# Side-chain substitutions in a minibinder against a halobacterial output domain

The target was a halobacterial output domain-containing protein from Streptomyces, possibly a single domain of the full protein.

Target sequence: MSSVEKCEAPLHVDRITEALKKTPDPTAAQVAETLHDLGYIAERVDMPRRAADHVEFTLDLRVMDGQLCLSGSTTGTRTTIEAYGGSPEVECQDVRRTS

Starting minibinder, 86 residues: PQIVRVKDNRARIDVDIEAPPNAEVEARATSEDGLSLPDPTFKPDRPTRIRIDQYFPKDIEDSDYTLRVRVGNGRIYTLPIRVEKQ

Co-folded model of the target and the binder:
């Protein structure tokens, strides 16, 4: 990721986190709708997936030579988002990260 | 700056850029705060005057954005735009 993307990532994280607080215990569709209302297009949102007590989602913000991907997990009131570098060869949701 | 009117969190922006046939167009708009919202990648149906479908936050206020557009592996065109909610 570029230094510009590293500075930009917290802006995305903060606005997504705040928006999701308005919908406690959201469905996958509600998370997708929230992201769309923030200006993220459906083509760049991997289909949010409901796990047992939270919703997981991935945003592909790669454009031009950018690498910015966001992977998140939310209960609505609590959201955790990781910003990471993707590549042109691998979709954001397919990037394997050590955890 | 080109005036862009946003309706239903999107706007169509005409950009006078020459594109080779079958070239992909990438675009993003960057807010005054530095937040970039990338658009879908697409192939224009005309070699001149490309139309960008830019998405914006639903609660957008009138403000300035910078639109960046790249055609193929060419240069990045930077256009100042004034966004107005319709």
């Amino acid at each position: 990721m570029s230094s510009v993307e590293k500075c930009e990532a917290p802006l995305h994280v903060d606005r997504i986190t705040e928006a999701l607080k308005k919908t406690p215990d959201p469905t996958a569709a509600q998370v997708a709708e929230t992201l769309h209302d923030l200006g993220y297009i459906a083509e760049r949102v991997d289909m949010p997936r409901r796990a047992a007590d939270h919703v997981e989602f991935t945003l592909d913000l790669r454009v031009m030579d950018g690498q910015l991907c966001l992977s998140g997990s939310t209960t609505g009131t609590r959201t955790t988002i990781e910003a990471y570098g993707g590549s042109p060869e691998v979709e954001c949701q397919d990037v394997r990260r050590t955890s | 700056p080109q005036i862009v009117r946003v309706k239903d969190n999107r706007a169509r922006i005409d950009v006078d850029i020459e594109a080779p046939p079958n070239a992909e167009v990438e675009a993003r708009a960057t807010s005054e705060d530095g937040l970039s919202l990338p658009d879908p990648t697409f192939k224009p149906d005309r070699p001149t005057r490309i139309r960008i479908d830019q998405y914006f936050p639903k609660d957008i206020e009138d403000s300035d954005y910078t639109l960046r557009v790249r055609v193929g592996n060419g240069r990045i065109y930077t256009l100042p735009i004034r966004v107005e909610k319709q």

The site spanned three neighbouring patches on the target. E8, L11, H12 and R15 formed a helical face. H36 to R44 ran from a helix through a loop into another helix, and L61, V63, M64 and D65 formed a largely hydrophobic loop. The binder met this surface with both strands and loops.

All structures and binding outcomes described here were computed, not measured. Each step was compared with the baseline, the best design up to that point, which was initially the starting minibinder.

## Step 1: K58Y/R70D

The binder's loop residue K58 lay against target D37, their backbones joined by a hydrogen bond. R70, on strand 6, packed against target M64, hydrogen-bonded to its backbone and formed a salt bridge with target D65.

In silico, the K58Y/R70D variant's affinity declined sharply relative to the baseline. No reliable binding pose emerged. An aspartate facing target D65 would replace attraction with repulsion, although the tyrosine may also have contributed.

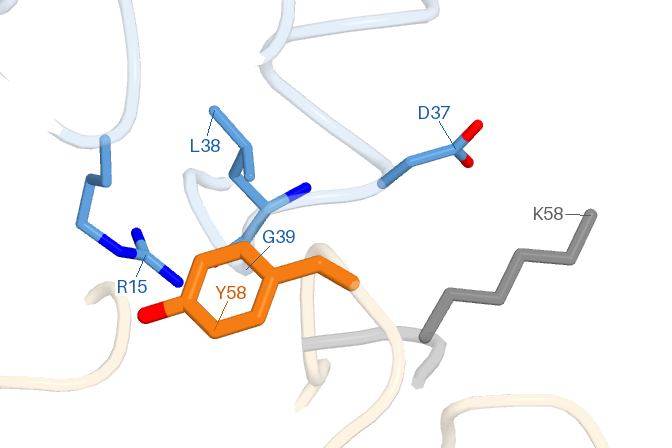
K58Y laid onto the baseline pose near target R15, D37, L38 and G39, with the old side chain gray, the new one orange and target residues blue. Here and below, any dashes link polar atoms that lie close in one sampled model; the text counts only contacts that most of the models share.

## Step 2: Y55Q

Y55, on the binder's strand 5, rested against target H36 and I41.

The complex with the binder bearing Y55Q was predicted to be far looser than with the baseline. The variant could not be placed on the target with confidence. This particular design may have relied on the ring's broad surface, but there were no contacts to test that idea against.

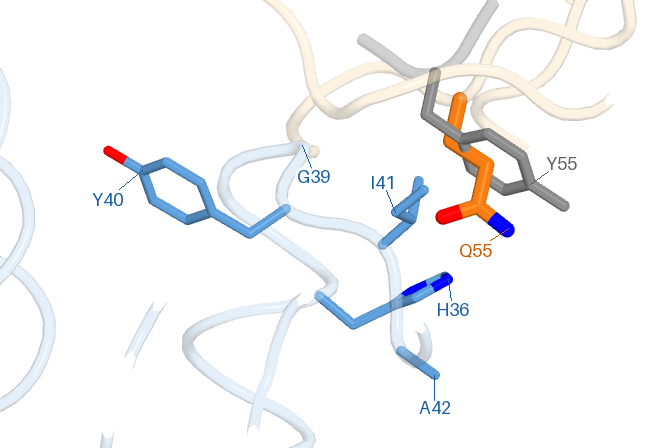
Y55Q laid onto the baseline pose beside target H36, G39, Y40, I41 and A42.

## Step 3: E26R/S36V

E26, on the binder's strand 3, touched target M64 and hydrogen-bonded to its backbone. S36, on strand 4, bonded to target E8 through both backbone and side chain.

The computed result for E26R/S36V was much weaker binding, and the pose was left uncertain. Arginine reversed a charge close to the binder's own R28 and R70, while valine put a branched, nonpolar group beside the target's carboxylate. Either could have been responsible.

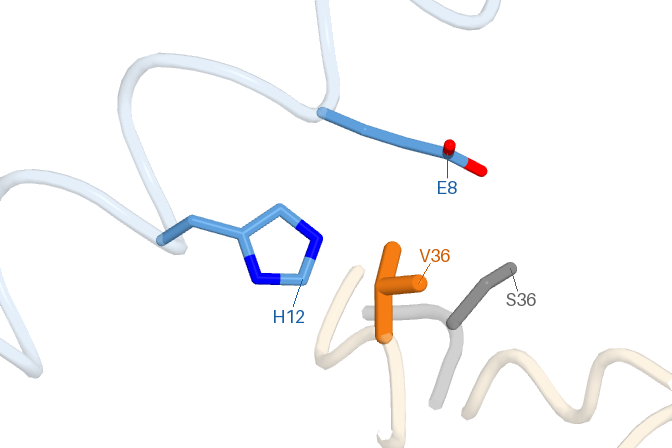
S36V with target E8 and H12.

## Step 4: G34Q/R70K

G34, on the binder's strand 4, only grazed target E8 and L11. R70 engaged target M64 and D65.

In this binder, G34Q/R70K greatly reduced predicted binding. Q34 brushed target L11, and K70 still lay against target M64 but made neither the hydrogen bond nor the salt bridge. Binder S36 lost its bonds to target E8, and binder N9 its bond to target H36. New contacts, including a salt bridge from binder R28 to target E8, did not compensate. Lysine may have lacked the reach and geometry of arginine, or the loss of glycine may have shifted strand 4.

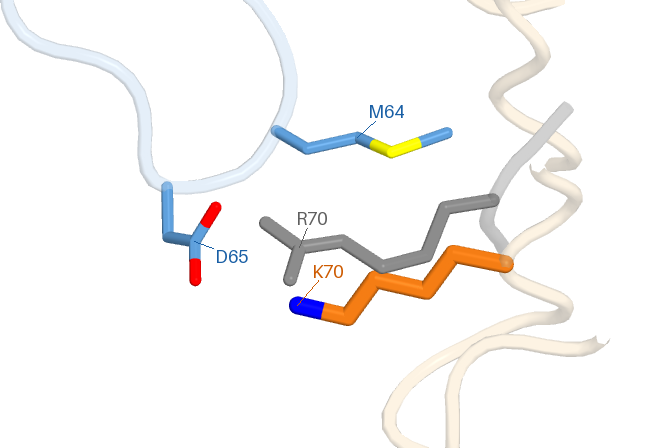
R70K with target M64 and D65.

## Step 5: L35M/R70A

L35, on the binder's strand 4, nestled among target L11, H12 and R15. It was replaced along with R70, the partner of target M64 and D65.

The L35M/R70A variant was predicted to bind far worse, and no dependable pose was found. Methionine preserved hydrophobic character, whereas alanine removed both charge and reach. R70A was therefore the likelier cause, though it was not tested alone.

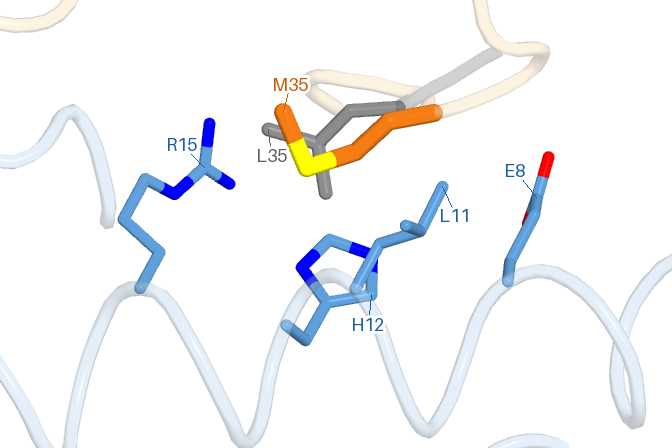
L35M with target E8, L11, H12 and R15.

## Step 6: N9Q

The binder's loop residue N9 hydrogen-bonded to the backbone of target H36.

For N9Q, the computed call was better binding. Q9 made the same bond, so the contacts did not explain the gain. Its extra methylene may have let the amide reach the target with less strain. N9Q was carried into the baseline.

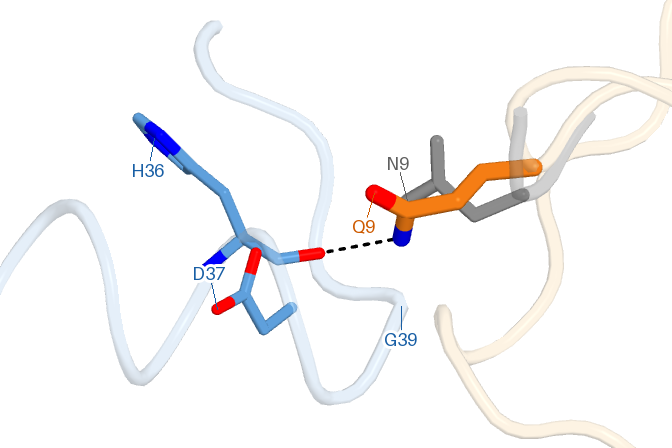
N9Q with target H36, D37 and G39.

## Step 7: Y55Q

In the baseline containing Q9, binder Y55 lay across target G39, Y40 and I41.

In silico, the Y55Q variant's affinity was on par with the baseline. Q55 hydrogen-bonded to the backbones of target H36 and Y40 and to the H36 side chain, while packing against target H36, G39 and I41. These polar contacts plausibly offset the loss of the ring. The contrast with step 2 suggested that tolerance of glutamine depended on the rest of the binder. The baseline kept Y55.

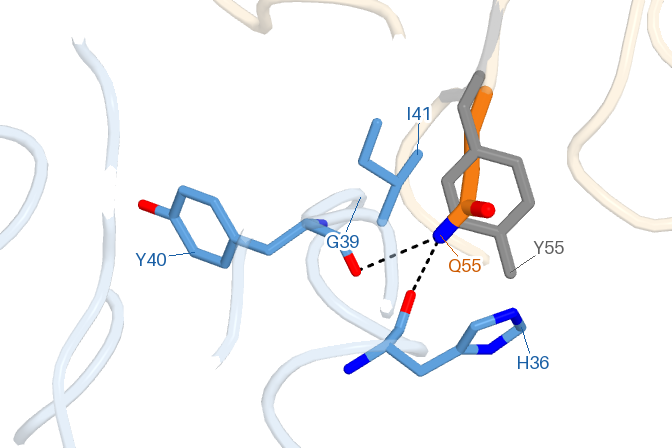
Y55Q with target H36, G39, Y40 and I41.

## Step 8: R28M/S36G

R28, on the binder's strand 3, leaned on target V63, and S36 held target E8 through backbone and side chain.

The complex with the binder bearing R28M/S36G was predicted to be tighter than with the baseline. M28 retained the contact with target V63, G36 retained the backbone bond to target E8, and binder R68 came to rest on target M64. Methionine probably suited the nonpolar valine, and glycine may have let the strand settle closer, but their contributions could not be separated. Both joined the baseline.

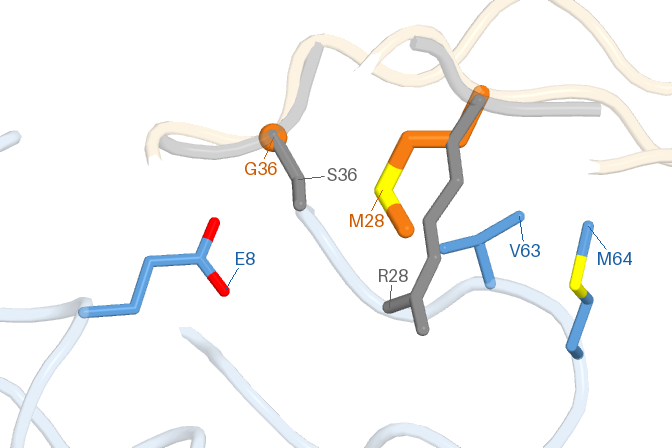
S36G and R28M with target E8, V63 and M64.

## Step 9: D33N/Y55Q

The binder's loop residue D33 made only glancing contact with target L11. Y55 now covered target H36, G39, Y40 and I41.

The computed result for D33N/Y55Q was weaker binding. N33 remained peripheral, Q55 formed the bonds seen in step 7, and binder R70 lost its hydrogen bond to target M64. The contacts offered no clear explanation, though removing a negative charge may have disturbed the loop leading into strand 4.

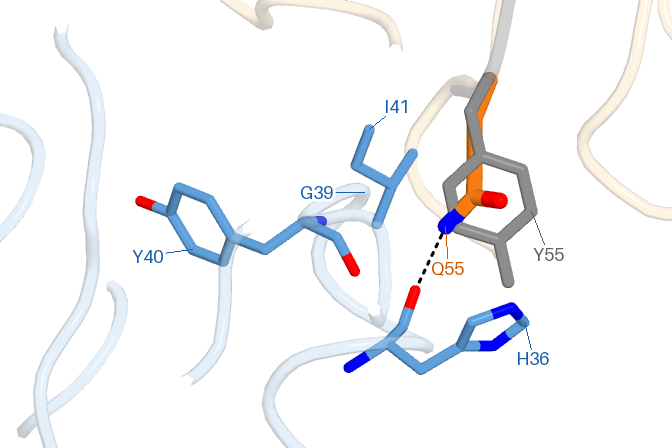
Y55Q with target H36, G39, Y40 and I41.

## Step 10: G34N/L37I

On the binder's strand 4, G34 skimmed target E8 and L11, and L37 packed against target Y40.

In this binder, G34N/L37I greatly reduced predicted binding. N34 added no firm contact, and I37 left target Y40, barely reaching target G39. Binder Y55 also lost target Y40, and binder G36 lost its bond to target E8. Isoleucine's branching near the backbone may have spoiled the fit. However, step 4 had also replaced G34 and broken the bonding to target E8, suggesting that glycine helped position this strand.

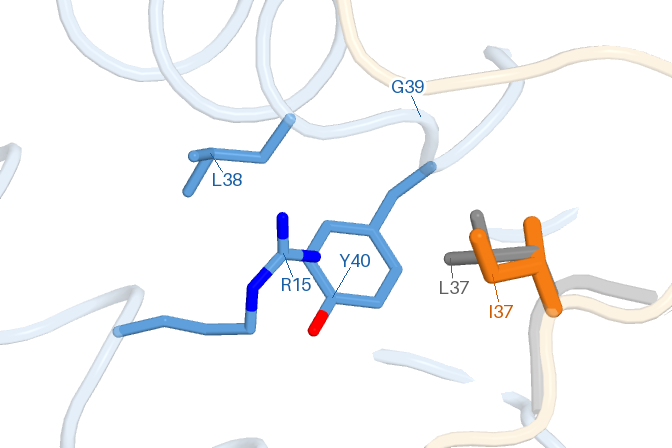
L37I with target R15, L38, G39 and Y40.

## Step 11: D33G/G36A

Binder D33 sat at the fringe of the site near target L11, and G36 made a backbone hydrogen bond to target E8.

The D33G/G36A variant was predicted to bind far worse, with no well-defined pose. Simple crowding at position 36 was a doubtful explanation, since serine had fitted earlier. Alanine may have restricted the backbone without offering serine's hydrogen bond, or glycine at position 33 may have loosened the loop.

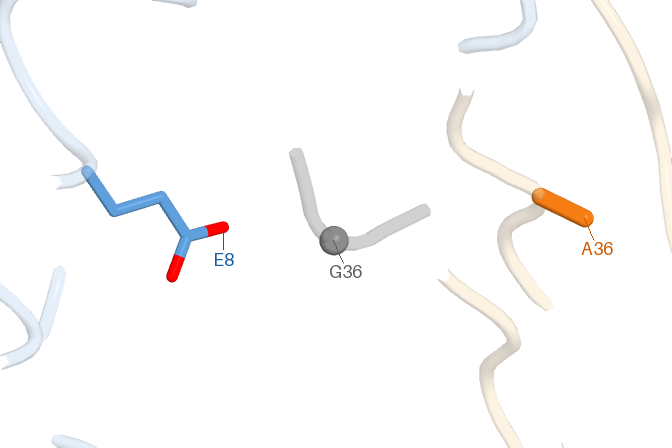
G36A laid onto the baseline pose beside target E8.

## Step 12: E26D/K58N

Binder E26 touched target M64 and bonded to its backbone, while K58 paired with target D37 backbone to backbone.

For E26D/K58N, the computed call was no appreciable difference. N58 preserved the contacts with target D37, as suited an interaction made through the main chain. The shorter D26 packed against target V63 and M64, but both it and binder R70 lacked the hydrogen bond to M64. Those bonds appeared dispensable here. The baseline was unchanged.

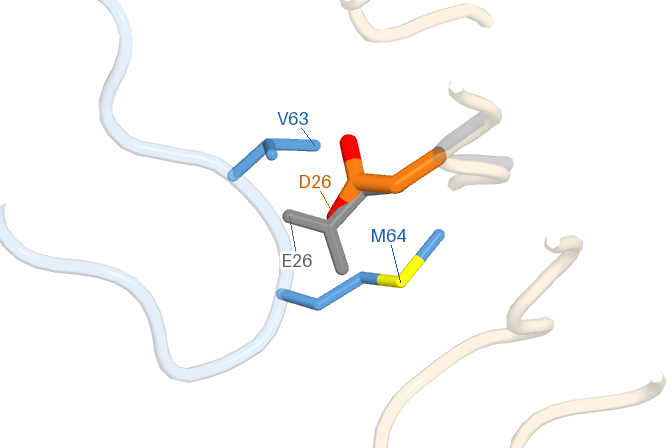
E26D with target V63 and M64.

## Step 13: D39A/Y55Q

The binder's loop residue D39 hydrogen-bonded through its backbone to target R44. Y55 lay over target H36, G39, Y40 and I41.

In silico, the D39A/Y55Q variant's affinity improved over the baseline. A39 gave up the bond and only brushed target I41 and R44. Q55 again bonded to target H36 and Y40, and binder G36 gained a backbone bond to target H12. Removing a carboxylate near the nonpolar target I41 may have eased the fit. The contrast with step 9 pointed to the importance of the accompanying substitution, but D39A was never tested alone. Both were carried forward.

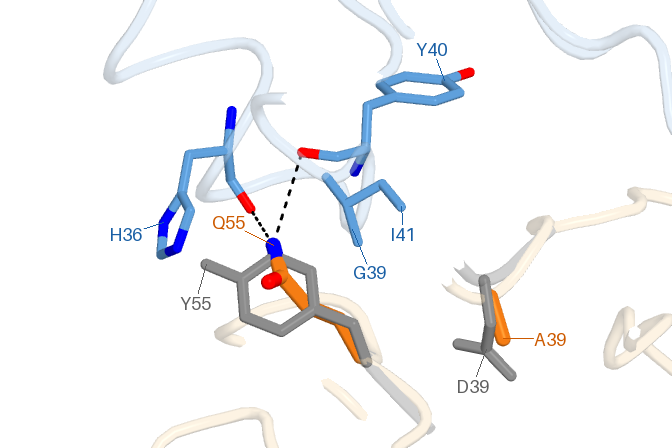
Y55Q and D39A with target H36, G39, Y40 and I41.

## Step 14: E26T/L35I

Binder E26 contacted target M64 and its backbone, and L35 sat among target L11, H12 and R15.

The complex with the binder bearing E26T/L35I was predicted to be about as tight as with the baseline. I35 kept the same partners, suggesting that this patch accepted either branched aliphatic side chain. T26 hardly reached target V63 and M64. Binder L37 gained contact with target G39, while the bonds from binder G36 to target H12 and binder R70 to target M64 disappeared. Neither substitution was kept.

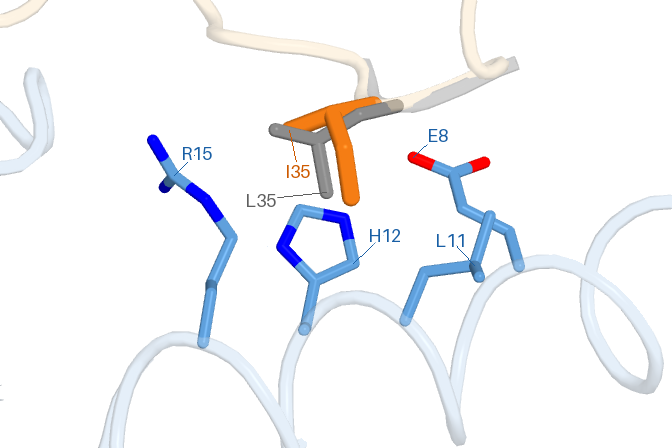
L35I with target E8, L11, H12 and R15.

## Step 15: Q9Y/A39Y

Binder Q9 bonded to the backbone of target H36, and A39 lay lightly against target I41 and R44.

The computed result for Q9Y/A39Y was much weaker binding. Y9 made no lasting contact with the target. Y39 packed against target I41 and restored the backbone bond to target R44, and binder P40 reached target E43, but binder G36 lost its bond to target H12. Losing the amide at position 9 was a plausible cause, although the bulk of Y39 may also have displaced the binder.

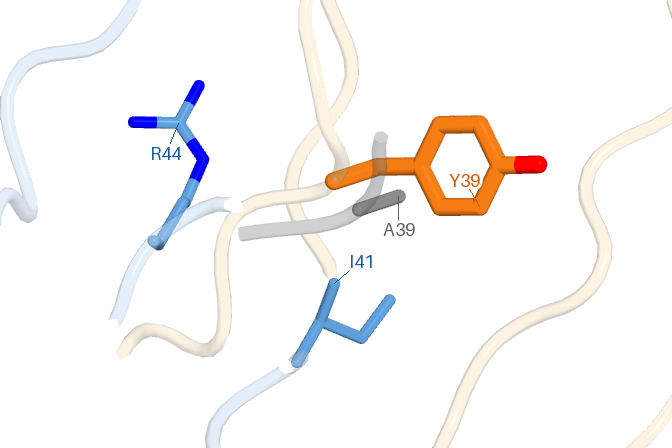
A39Y with target I41 and R44.

## Step 16: R68F/I76M

Binder R68, on strand 6, and I76, in a loop, both flanked target M64.

In this binder, R68F/I76M left predicted binding essentially unaltered. Both new residues still packed against target M64, which seemed to accept nonpolar surface in several shapes. The baseline stood.

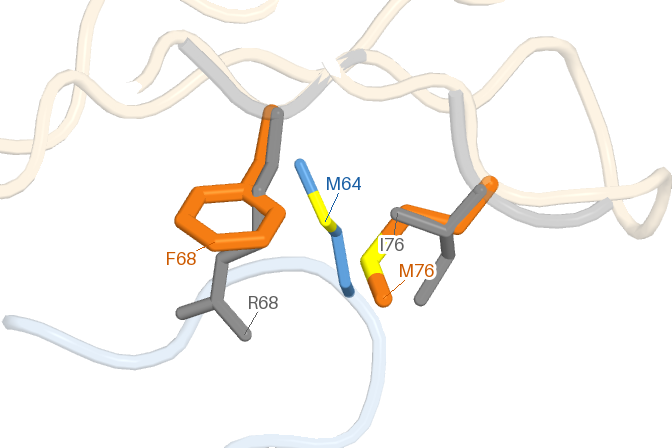
R68F and I76M with target M64.

## Step 17: Q55R

Binder Q55 bonded to the backbones of target H36 and Y40 and to the H36 side chain, and touched target G39 and I41.

The Q55R variant was predicted to bind about as well as the baseline. R55 kept the packing and the bond to the target H36 backbone but lost the other hydrogen bonds. Binder Q9 gained a bond to the backbone of target D37, which may have compensated. Q55 was retained.

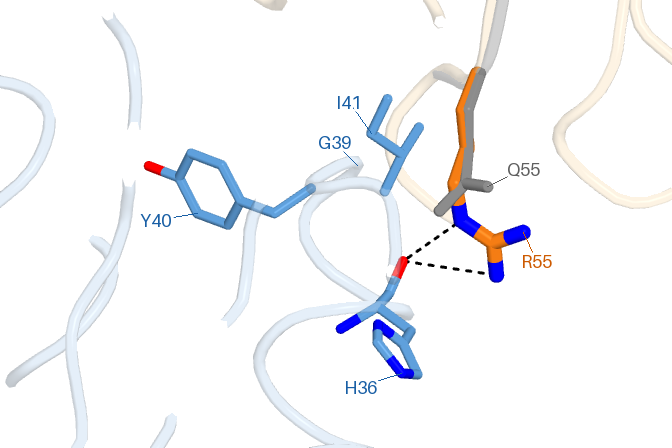
Q55R with target H36, G39, Y40 and I41.

## The final design

The best design came from step 13 and carried N9Q/R28M/S36G/D39A/Y55Q. It was predicted to bind far better than the starting minibinder, and its interface was modelled with confidence.

Final sequence: PQIVRVKDQRARIDVDIEAPPNAEVEAMATSEDGLGLPAPTFKPDRPTRIRIDQQFPKDIEDSDYTLRVRVGNGRIYTLPIRVEKQ

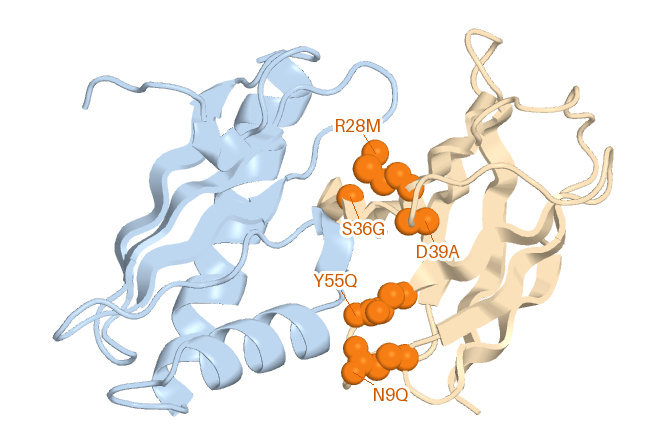
The final complex, with the target pale blue, the binder pale orange and the side chains that differ from the start as orange spheres.

## What the target asked of a binder

The predictions favored a binder whose strand 4 lay close against the site. Leucine or isoleucine at position 35 covered target L11, H12 and R15, G36 bonded through its backbone to target E8 and H12, and L37 met target Y40. Binder P38, never varied, packed against target R44, L61 and V63. Variants replacing G34 or L37, or placing alanine or valine at position 36, were predicted to bind far worse. So was one of the variants replacing D33, while the other was plainly worse. All of these carried a second substitution.

Around target H36, the predictions favored side chains able to hydrogen-bond to the backbone. Glutamine at binder position 9 was the only substitution to give a predicted gain alone. Position 55 accepted tyrosine, glutamine or arginine depending on context, and its glutamine did best alongside a small, neutral A39. Paired tyrosines at positions 9 and 39 were disfavored. Position 58 accepted lysine or asparagine, both preserving the backbone bond to target D37.

At the target's V63–D65 loop, the predictions favored nonpolar packing, as from binder M28, together with R70 opposite target D65. Every variant lacking that arginine fared far worse, even with lysine, although none changed it alone. Positions 68 and 76 were permissive, and position 26 tolerated aspartate or threonine, whereas the pair that placed arginine there was strongly disfavored.